The binder, an antibody Fv, covers a mostly helical surface of an HTH_XRE domain-containing protein from an uncultured Caudovirales phage. Leucines and methionines make part of this surface greasy, with polar and charged side chains alongside. Every structure and outcome here comes from computation, and no affinity is measured.

Target sequence: MTSLQFRALLEKHGLSQLAFARLANADPRLVRRWADKRRAHPLTMGAEMRILMALQSKGISSKAAP

Starting design: VH: QVQLQESGPGLVKPSETLSLTCTVSGGSSISDISYDGWIRQPPGKGLEWIGSIFDNIVPSYNPSLKSRVTISVDTSKNQFSLKMNSMTAADTAVYYCARALFKYIFPPGGPPVLIFDYWGQGTLVTVSS VL: QSALTQPPSVSGAPGQRVAISCTGSSANIGAGFNVHWYQQLPRTAPKLLIYGNSNRPSGVPDRFSGSQSGTSASLVITGLQPEDEADYFCQSPDNSLFAQVFGTGTKVTVL

Predicted starting complex, target first:
């Protein structure tokens, strides 16, 4: 996953970087680095998996009533 | 229930481009996130992951195939597609499309997001002159 | 992909126990990624059998169990039945390849 693709995911789901940091339980400084337009290298597989899991939990939370 | 169906030519000439389409029916809501992929199996052999696309935005490809593979999506038709350039006899295989659907509630500690729980029937692609 | 290695075949009599190993590395199973298992009956598409190391989807009998330890995983079939004769594949993400990896596959034969 590239930073451009991560920003596209945030845009698709209407999430600011700060809102995503709260959703993912992540440091906002780390999320800013993932979204950095100057980042040349792809995100790590670990970061990618963390982003996927956070977006999955948003889909579950918006539907689920315990 | 989600259903997947592969479509495309069963015969491809050497050096030509394979083009396959997967049609997804039995739809999910816009809030459902999916991971759509292509997997192939040479006759009598194992499964090889070709590539996948997350949430219609983030493609990833098997490094051994990356230079000649492209996955694309047409959301208006509920379709995702595979293009594979420079086909050879070694690319003769059954090609499956598959989807991981993230709408299930998982146990604490949850499974990884890349679980292919829906598969097409597969389509045989033969590379021959 | 050969990053996840399985025995080519295992066999057992009906009612017996068979185990299928999936040997990986620190780049996949050893990185803490979960392992999934697929059953492929003859001339059919693979079907999800076990996910998240040890969880069974609805409709999968409890004679199928999975586990993970270190850089390896195992699928165990107890009370082996004739309908269990199939190919079985493990799967894990791989951190060095940035890819999904399937195991080499194991044919289970019921004697």
């Amino acid at each position: 996953m590239t930073s451009l693709q991560f920003r596209a995911l945030l845009e698709k789901h209407g999430l600011s970087q700060l809102a995503f940091a709260r959703l993912a339980n992540a440091d906002p400084r780390l999320v800013r680095r993932w979204a950095d337009k100057r980042r040349a290298h792809p995100l790590t597989m670990g970061a990618e998996m963390r982003i996927l899991m956070a977006l999955q939990s948003k889909g579950i939370s918006s539907k689920a009533a315990p | 229930q989600v259903q997947l169906q592969e479509s495309g030519p069963g015969l491809v000439k050497p050096s030509e481009t394979l083009s396959l389409t997967c049609t997804v029916s039995g739809g999910s809501s816009i809030s459902d996130i999916s991971y759509d992929g292509w997997i192939r199996q040479p006759p009598g052999k194992g499964l090889e992951w070709i590539g996948s696309i997350f949430d219609n935005i983030v493609p990833s490809y098997n490094p051994s195939l990356k230079s000649r593979v492209t996955i694309s999506v047409d959301t208006s038709k509920n379709q995702f597609s595979l293009k594979m350039n420079s086909m050879t006899a070694a690319d003769t295989a059954v090609y499956y499309c598959a989807r991981a659907l993230f709408k299930y509630i998982f146990p604490p500690g949850g499974p990884p997001v890349l679980i292919f729980d829906y598969w097409g029937q597969g389509t045989l692609v033969t590379v021959s002159s | 992909q050969s990053a996840l290695t399985q025995p080519p075949s295992v066999s057992g009599a009906p009612g017996q126990r068979v185990a299928i190993s999936c040997t990986g590395s620190s780049a996949n199973i050893g990185a803490g990624f979960n392992v999934h298992w697929y059953q492929q009956l003859p001339r059919t598409a693979p079907k999800l059998l076990i996910y998240g190391n040890s969880n069974r989807p609805s409709g999968v009998p409890d004679r199928f169990s999975g586990s993970q330890s270190g850089t390896s995983a195992s699928l165990v079939i107890t009370g082996l039945q004739p309908e269990d004769e199939a190919d079985y594949f493990c799967q894990s993400p791989d951190n060095s390849l940035f890819a999904q990896v399937f195991g080499t596959g194991t044919k289970v034969t019921v004697l």

Binder residues are marked HC (heavy chain) or LC (light chain) and numbered sequentially along each chain, not by an antibody scheme. Unmarked residues belong to the target. Each candidate is made from the running best, initially the starting design, and compared with it.

## Candidate 1

Q: What does HC Ile57→Val + HC Leu114→Gly do to predicted binding?

A: It ranks worse. In CDR-H2, HC Ile57 lies against Gln5, Ala8, Leu9 and Lys12, whereas the shorter valine reaches only Leu9. HC position 114, in CDR-H3, has no lasting target contact either way. New packing by HC Pro111 and HC Pro112 apparently does not compensate, though neither replacement can be blamed alone.

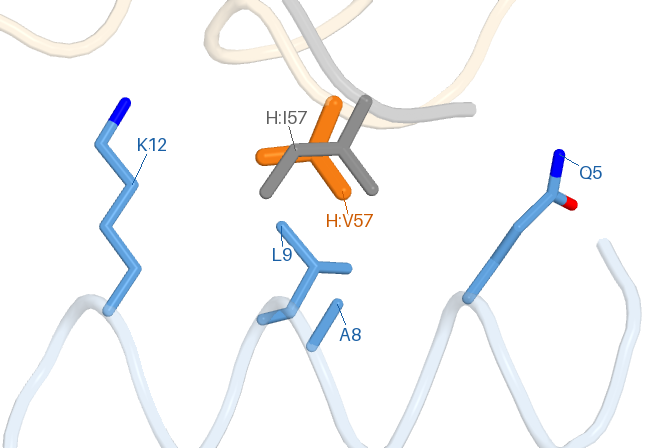
HC Ile57→Val beside Gln5, Ala8, Leu9 and Lys12, with the old side chain gray, the new one orange and target residues blue. The close-ups each come from a single predicted structure, whose polar contacts are dashed; the text goes by what most predictions agree on, which may be fewer bonds.

## Candidate 2

Q: How does HC Asp55→Tyr + LC Phe98→Tyr fare?

A: Computed binding goes down sharply, and the binder cannot be placed reliably. In the running best, HC Asp55 of CDR-H2 touches Leu9, forms a salt bridge and a backbone hydrogen bond with Lys12, and hydrogen-bonds to His13. A bulky, neutral tyrosine cannot supply that charge pairing. The other replacement adds a hydroxyl to a CDR-L3 ring that rests on Met45, and may also contribute.

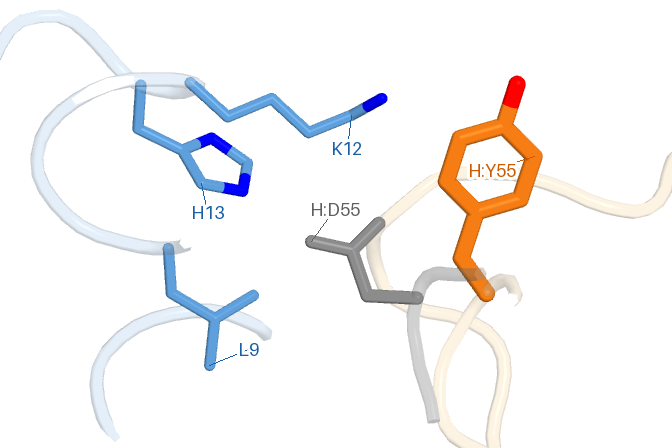
HC Asp55→Tyr with Leu9, Lys12 and His13.

## Candidate 3

Q: What follows from HC Asp32→Trp + HC Ile33→Arg in CDR-H1?

A: The pair is predicted to weaken binding. HC Trp32 gives up the aspartate's salt bridge with Lys63 and leans on Lys12 and His13. HC Arg33 keeps the isoleucine's contact with His13 but leaves Leu55, touching Gly59 and hydrogen-bonding to Ser62. The lost charge pair and hydrophobic contact may outweigh these gains.

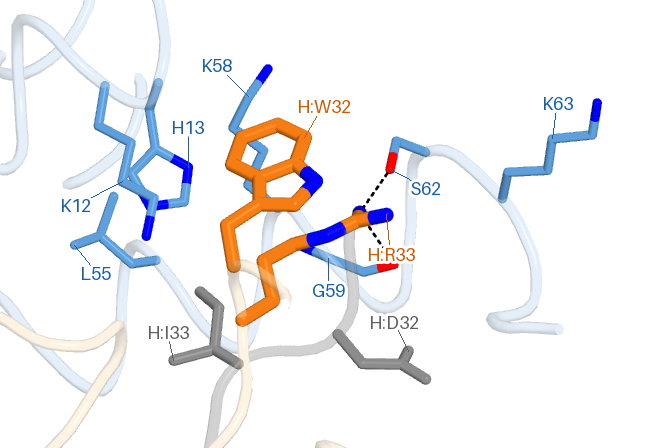
HC Asp32→Trp + HC Ile33→Arg with Lys12, His13, Leu55, Gly59, Ser62 and Lys63.

## Candidate 4

Q: Where does HC Pro59→Thr + LC Ala31→Gly rank?

A: It ranks better, and both replacements enter the running best. HC position 59, in CDR-H2, only grazes Gln5 before and after, and LC position 31, in CDR-L1, has no persistent contact. Both changes could loosen their loops, and the binder does shift. HC Ile33 gains Gln56, HC Tyr35 gains Leu52, and HC Phe102 moves its packing from Gln56 to Met49, while HC Ile57 loses Gln5. The benefit is probably indirect.

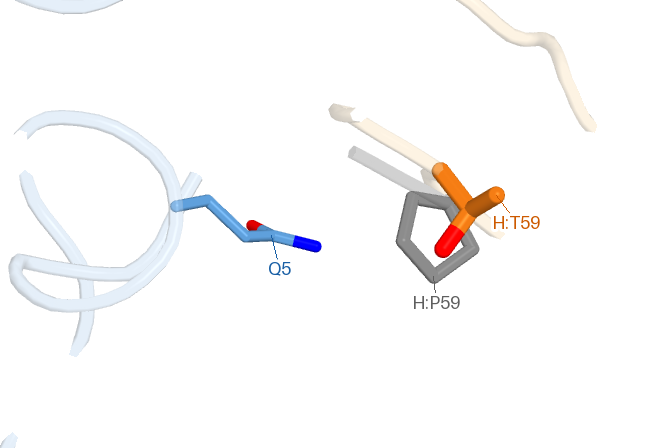
HC Pro59→Thr beside Gln5.

## Candidate 5

Q: What is the effect of HC Pro112→Trp + LC Ala99→Trp?

A: Computed binding goes down. HC Pro112, in CDR-H3, fits against Met49, Arg50 and Met53, but tryptophan keeps only Met53. In CDR-L3, LC Trp99 merely brushes Met45, as alanine does. The large rings add no packing, suggesting that a compact residue fits this stretch of helix better.

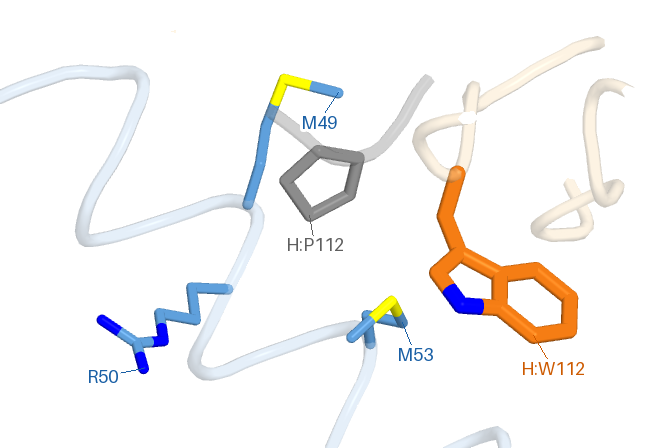
HC Pro112→Trp with Met49, Arg50 and Met53.

## Candidate 6

Q: How does HC Phe54→Leu + HC Ser60→Glu in CDR-H2 compare?

A: It ranks far worse, with no dependable binding position. The ring of HC Phe54 spans Leu9, Leu52 and Leu55, a hydrophobic patch that leucine may fill less well. HC Ser60 sits at the edge of Glu48, so glutamate could bring like charges together. Either could account for the drop.

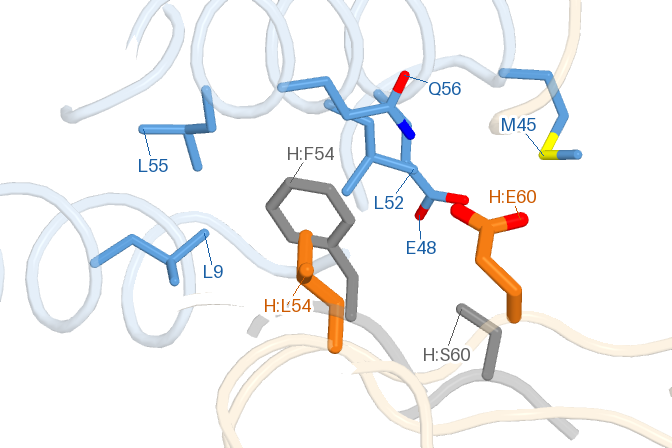
HC Phe54→Leu + HC Ser60→Glu with Leu9, Glu48, Leu52 and Leu55.

## Candidate 7

Q: What happens with HC Asp55→Glu + HC Leu101→Phe?

A: This is predicted to weaken binding greatly. Glutamate preserves the salt bridge and hydrogen bonds, but packs against His13 in place of Lys12. HC Phe101, in CDR-H3, loses the leucine's faint contact with Gln56. HC Ile33 also comes away from His13 and Leu55, and HC Val58 from Gln5. The longer acid or the new ring may displace neighboring residues, so keeping the charge is not enough here.

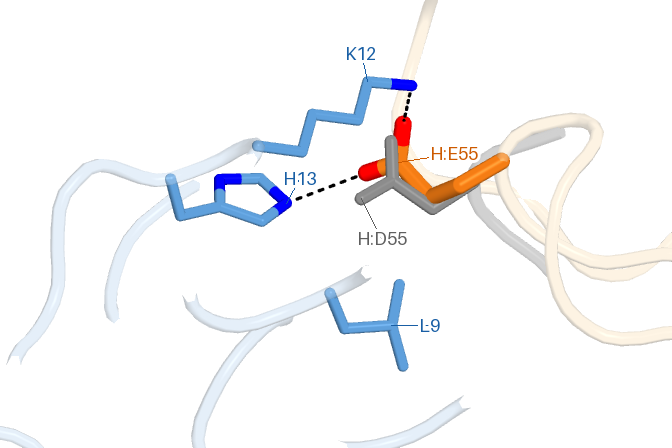
HC Asp55→Glu with Leu9, Lys12 and His13.

## Candidate 8

Q: How does HC Phe54→Tyr + HC Val58→Met change the prediction?

A: Computed binding falls steeply. Tyrosine still covers Leu9, Leu52 and Leu55. Its CDR-H2 neighbor HC Met58 keeps the valine's contacts with Met1 and Gln5 but trades Leu9 for Glu48 and Leu52. The contacts alone do not explain so large a fall; a hydroxyl among leucines, or crowding by methionine, might.

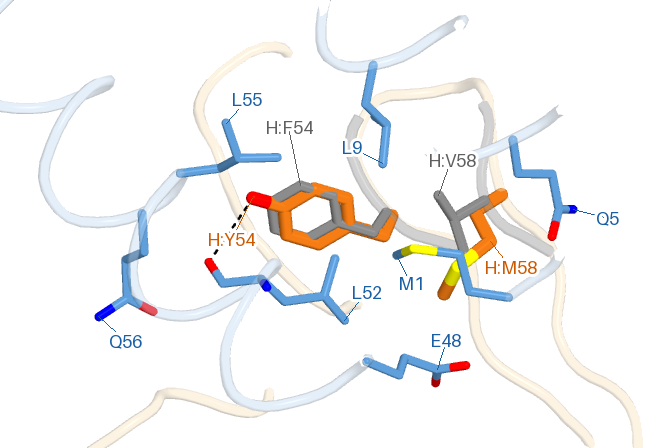
HC Phe54→Tyr + HC Val58→Met with Met1, Gln5, Leu9, Glu48, Leu52 and Leu55.

## Candidate 9

Q: What does HC Asp55→Ile + HC Ile57→Tyr do?

A: It ranks much worse, and the modelled placement is unreliable. The side chain of HC Ile55 can neither pair with Lys12 nor hydrogen-bond to His13. Tyrosine may also be too large where HC Ile57 meets Ala8, Leu9 and Lys12.

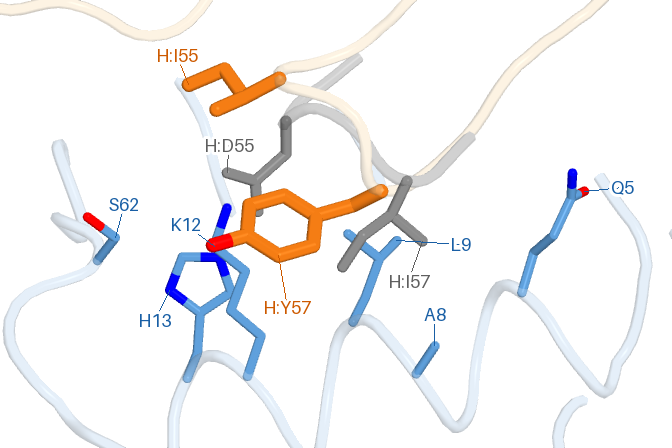
HC Asp55→Ile + HC Ile57→Tyr, laid onto the earlier design's pose, with Ala8, Leu9, Lys12 and His13.

## Candidate 10

Q: What comes of HC Phe102→Leu + LC Ala99→Ser?

A: The pair is predicted to strengthen binding and is carried forward in the running best. Like phenylalanine, HC Leu102 in CDR-H3 nestles against Met49, Leu52 and Met53 and makes a backbone hydrogen bond with Gln56. LC position 99 still only skims Met45. These unchanged contacts leave the gain unexplained, but suggest that this hydrophobic site needs no aromatic ring.

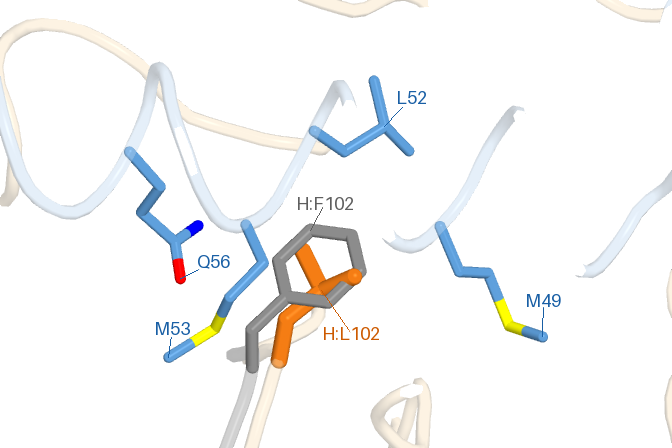
HC Phe102→Leu with Met49, Leu52, Met53 and Gln56.

## Candidate 11

Q: Where does HC Tyr35→Asp + HC Asp55→Ser rank?

A: It ranks far worse, and no trustworthy pose emerges. In CDR-H1, aspartate puts a charge where HC Tyr35 rests on hydrophobic Leu52. Serine at HC position 55 can hydrogen-bond but cannot form the salt bridge with Lys12. Both changes are plausibly costly.

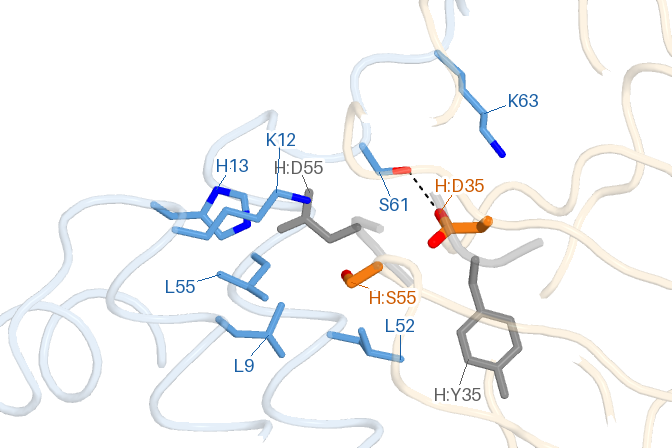
HC Tyr35→Asp + HC Asp55→Ser with Leu9, Lys12, His13, Leu52 and Leu55.

## Candidate 12

Q: How does HC Ile57→Val + HC Leu114→Gly fare on the present running best?

A: Computed binding is about unchanged, and the running best stays. Valine keeps Ala8 and Lys12 but loses Leu9, and glycine drops the leucine's light contact with Met49 and Leu52. The binder shifts, so that LC Ser96 and LC Leu97 hydrogen-bond to Glu48, while HC Tyr35 leaves Leu52 and HC Leu102 leaves Met49. Gains and losses seem to cancel. The same pair ranks worse in candidate 1, so the surrounding sequence appears to matter.

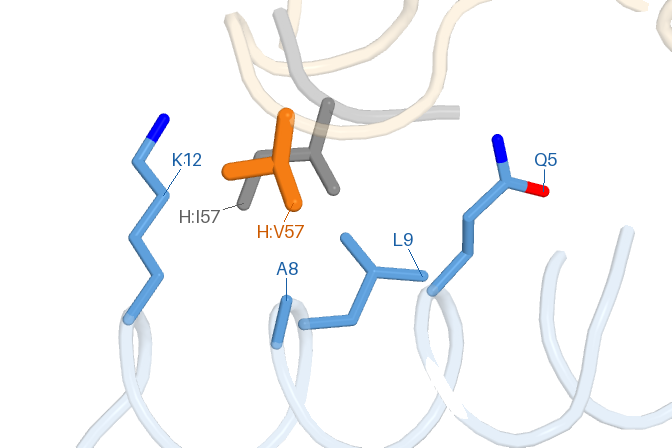
HC Ile57→Val with Gln5, Ala8, Leu9 and Lys12.

## Candidate 13

Q: What is predicted for HC Ile57→Val + HC Leu102→Pro + LC Asp94→Tyr + LC Gln100→Ala?

A: Computed binding goes down. Valine retains the isoleucine's partners, but HC Pro102 loses the packing on Met49, Leu52 and Met53 and the backbone bond with Gln56. Proline restricts the backbone and lacks an amide hydrogen, making it a likely contributor. The CDR-L3 replacements also give up glancing contacts with Met45, and the pose shifts.

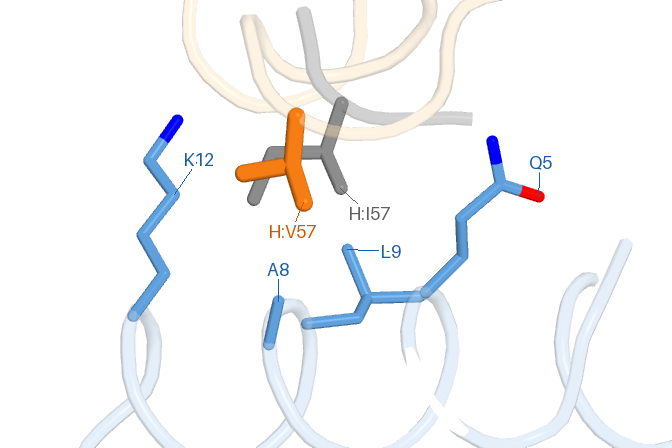
HC Ile57→Val near Gln5, Ala8, Leu9 and Lys12.

## Candidate 14

Q: What does HC Ser60→Tyr + LC Phe33→Ile change?

A: It ranks about level and is not kept. HC Tyr60 exchanges the serine's slight contact with Glu48 for packing on Met1, which HC Val58 loses. In CDR-L1, isoleucine gives up the ring's hold on Met45 and Met49. As the binder shifts, LC Leu97 picks up Met45 and joins LC Ser96 in hydrogen-bonding to Glu48, perhaps offsetting the losses.

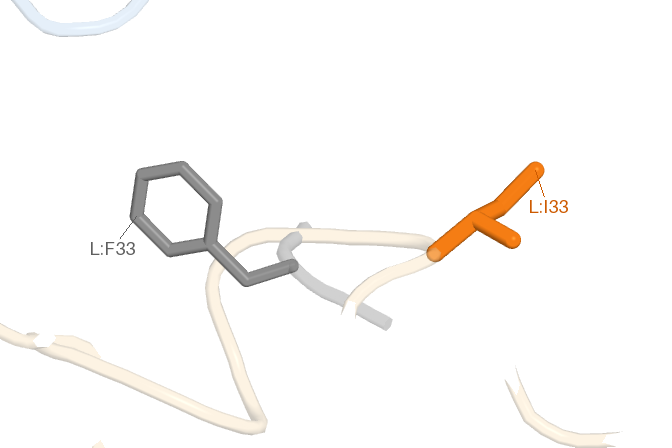
LC Phe33→Ile, with the old binder laid onto the new pose and no target residue near enough to draw.

## Candidate 15

Q: How does HC Ile57→Val + HC Leu101→Pro + HC Leu102→Ile + HC Pro111→Tyr compare?

A: It is predicted to weaken binding substantially. Valine loses Lys12, and HC Pro101 no longer grazes Gln56. HC Ile102 keeps its backbone bond with Gln56 but now packs there, away from Met49, Leu52 and Met53. HC Tyr111 keeps Met49 and swaps Gly46 for Met45. The pose shifts, HC Tyr104 leaves Met53 and HC Pro112 leaves Arg50, suggesting that the combined changes disturb how CDR-H3 sits on the helix.

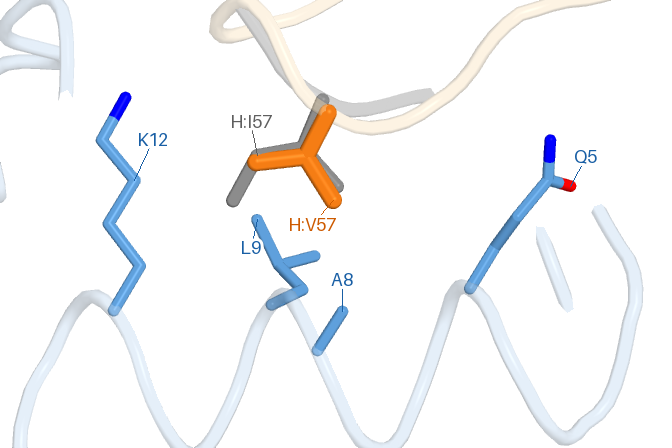
HC Ile57→Val alongside Gln5, Ala8, Leu9 and Lys12.

## Candidate 16

Q: What follows from HC Ile57→Val + HC Pro107→Thr + HC Ile115→Ala + LC Phe33→His?

A: Computed binding goes up, and all four replacements join the running best. Valine keeps Ala8 and Lys12 without Leu9, and histidine keeps Met45 without Met49. HC positions 107 and 115 make no lasting contact before or after, but may reshape CDR-H3. In the shifted pose, HC Tyr104 gains Gln56, HC Pro112 gains Leu52 and LC Ser96 hydrogen-bonds to Glu48, while HC Ile33 and HC Tyr35 lose contacts. No single replacement can take the credit.

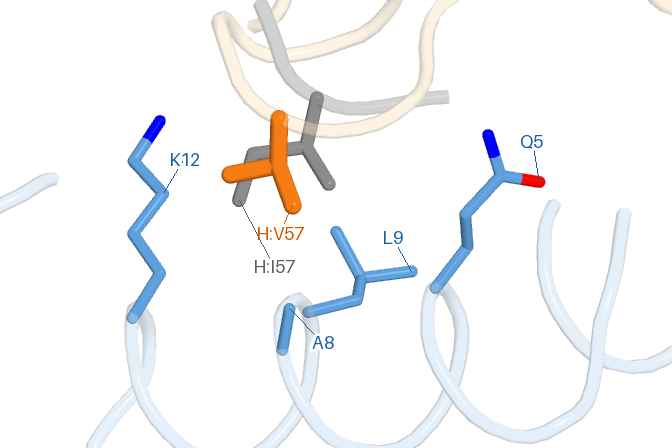
HC Ile57→Val shown with Gln5, Ala8, Leu9 and Lys12.

## Candidate 17

Q: What is the effect of HC Phe54→Ile + HC Val57→Glu?

A: It ranks worse. Isoleucine holds only Leu52, losing the ring's contacts with Leu9 and Leu55. HC Glu57 adds Leu9 to Ala8 and Lys12 but forms no salt bridge, and HC Asp55 stops packing against Lys12. Poorer coverage of the leucine patch is a plausible cause.

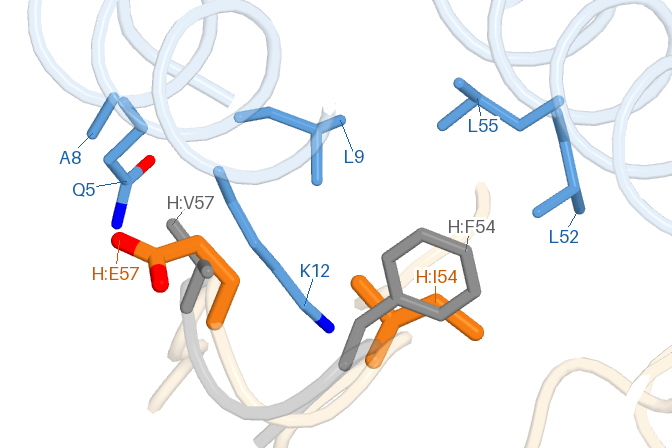
HC Phe54→Ile + HC Val57→Glu with Ala8, Leu9, Lys12, Leu52 and Leu55.

## What the target wants

The overall best is candidate 16, which also carries the replacements from candidates 4 and 10. It ranks far better than the starting design, and its interface is predicted with confidence.

Final design: VH: QVQLQESGPGLVKPSETLSLTCTVSGGSSISDISYDGWIRQPPGKGLEWIGSIFDNVVTSYNPSLKSRVTISVDTSKNQFSLKMNSMTAADTAVYYCARALLKYIFTPGGPPVLAFDYWGQGTLVTVSS VL: QSALTQPPSVSGAPGQRVAISCTGSSANIGGGHNVHWYQQLPRTAPKLLIYGNSNRPSGVPDRFSGSQSGTSASLVITGLQPEDEADYFCQSPDNSLFSQVFGTGTKVTVL

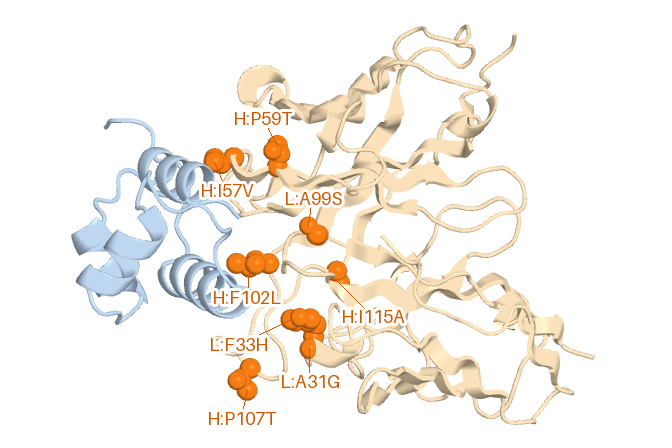
The whole final complex, with the target pale blue, the binder pale orange and side chains that differ from the start as orange spheres.

The predictions favor a CDR-H2 anchor: an unsubstituted aromatic ring, HC Phe54, on Leu9, Leu52 and Leu55, and a short acid, HC Asp55, at Lys12 and His13. Every candidate altering either ranks worse, even with tyrosine or glutamate as a close substitute, although each carries a second replacement.

Around this anchor, they favor modest hydrophobic side chains: HC Ile33 on Leu55, valine or isoleucine at HC position 57 by Ala8 and Lys12, and HC Val58 by Met1 and Gln5. In CDR-H3, compact HC Pro112 covers Met49, Leu52 and Met53, while HC Leu102 and HC Tyr104 meet Gln56. LC His33 touches Met45, and LC Phe98 lies on Met1, Glu48 and Leu52. LC Ser96 and the backbone of LC Leu97 hydrogen-bond to Glu48, though such bonds also appear in candidates that do not improve.

The predictions argue against removing or lengthening the acid, shrinking the ring or adding polarity at the leucine patch, and putting proline at HC positions 101 or 102 or bulk at HC position 112. Since replacements always come in groups, these preferences remain inferences.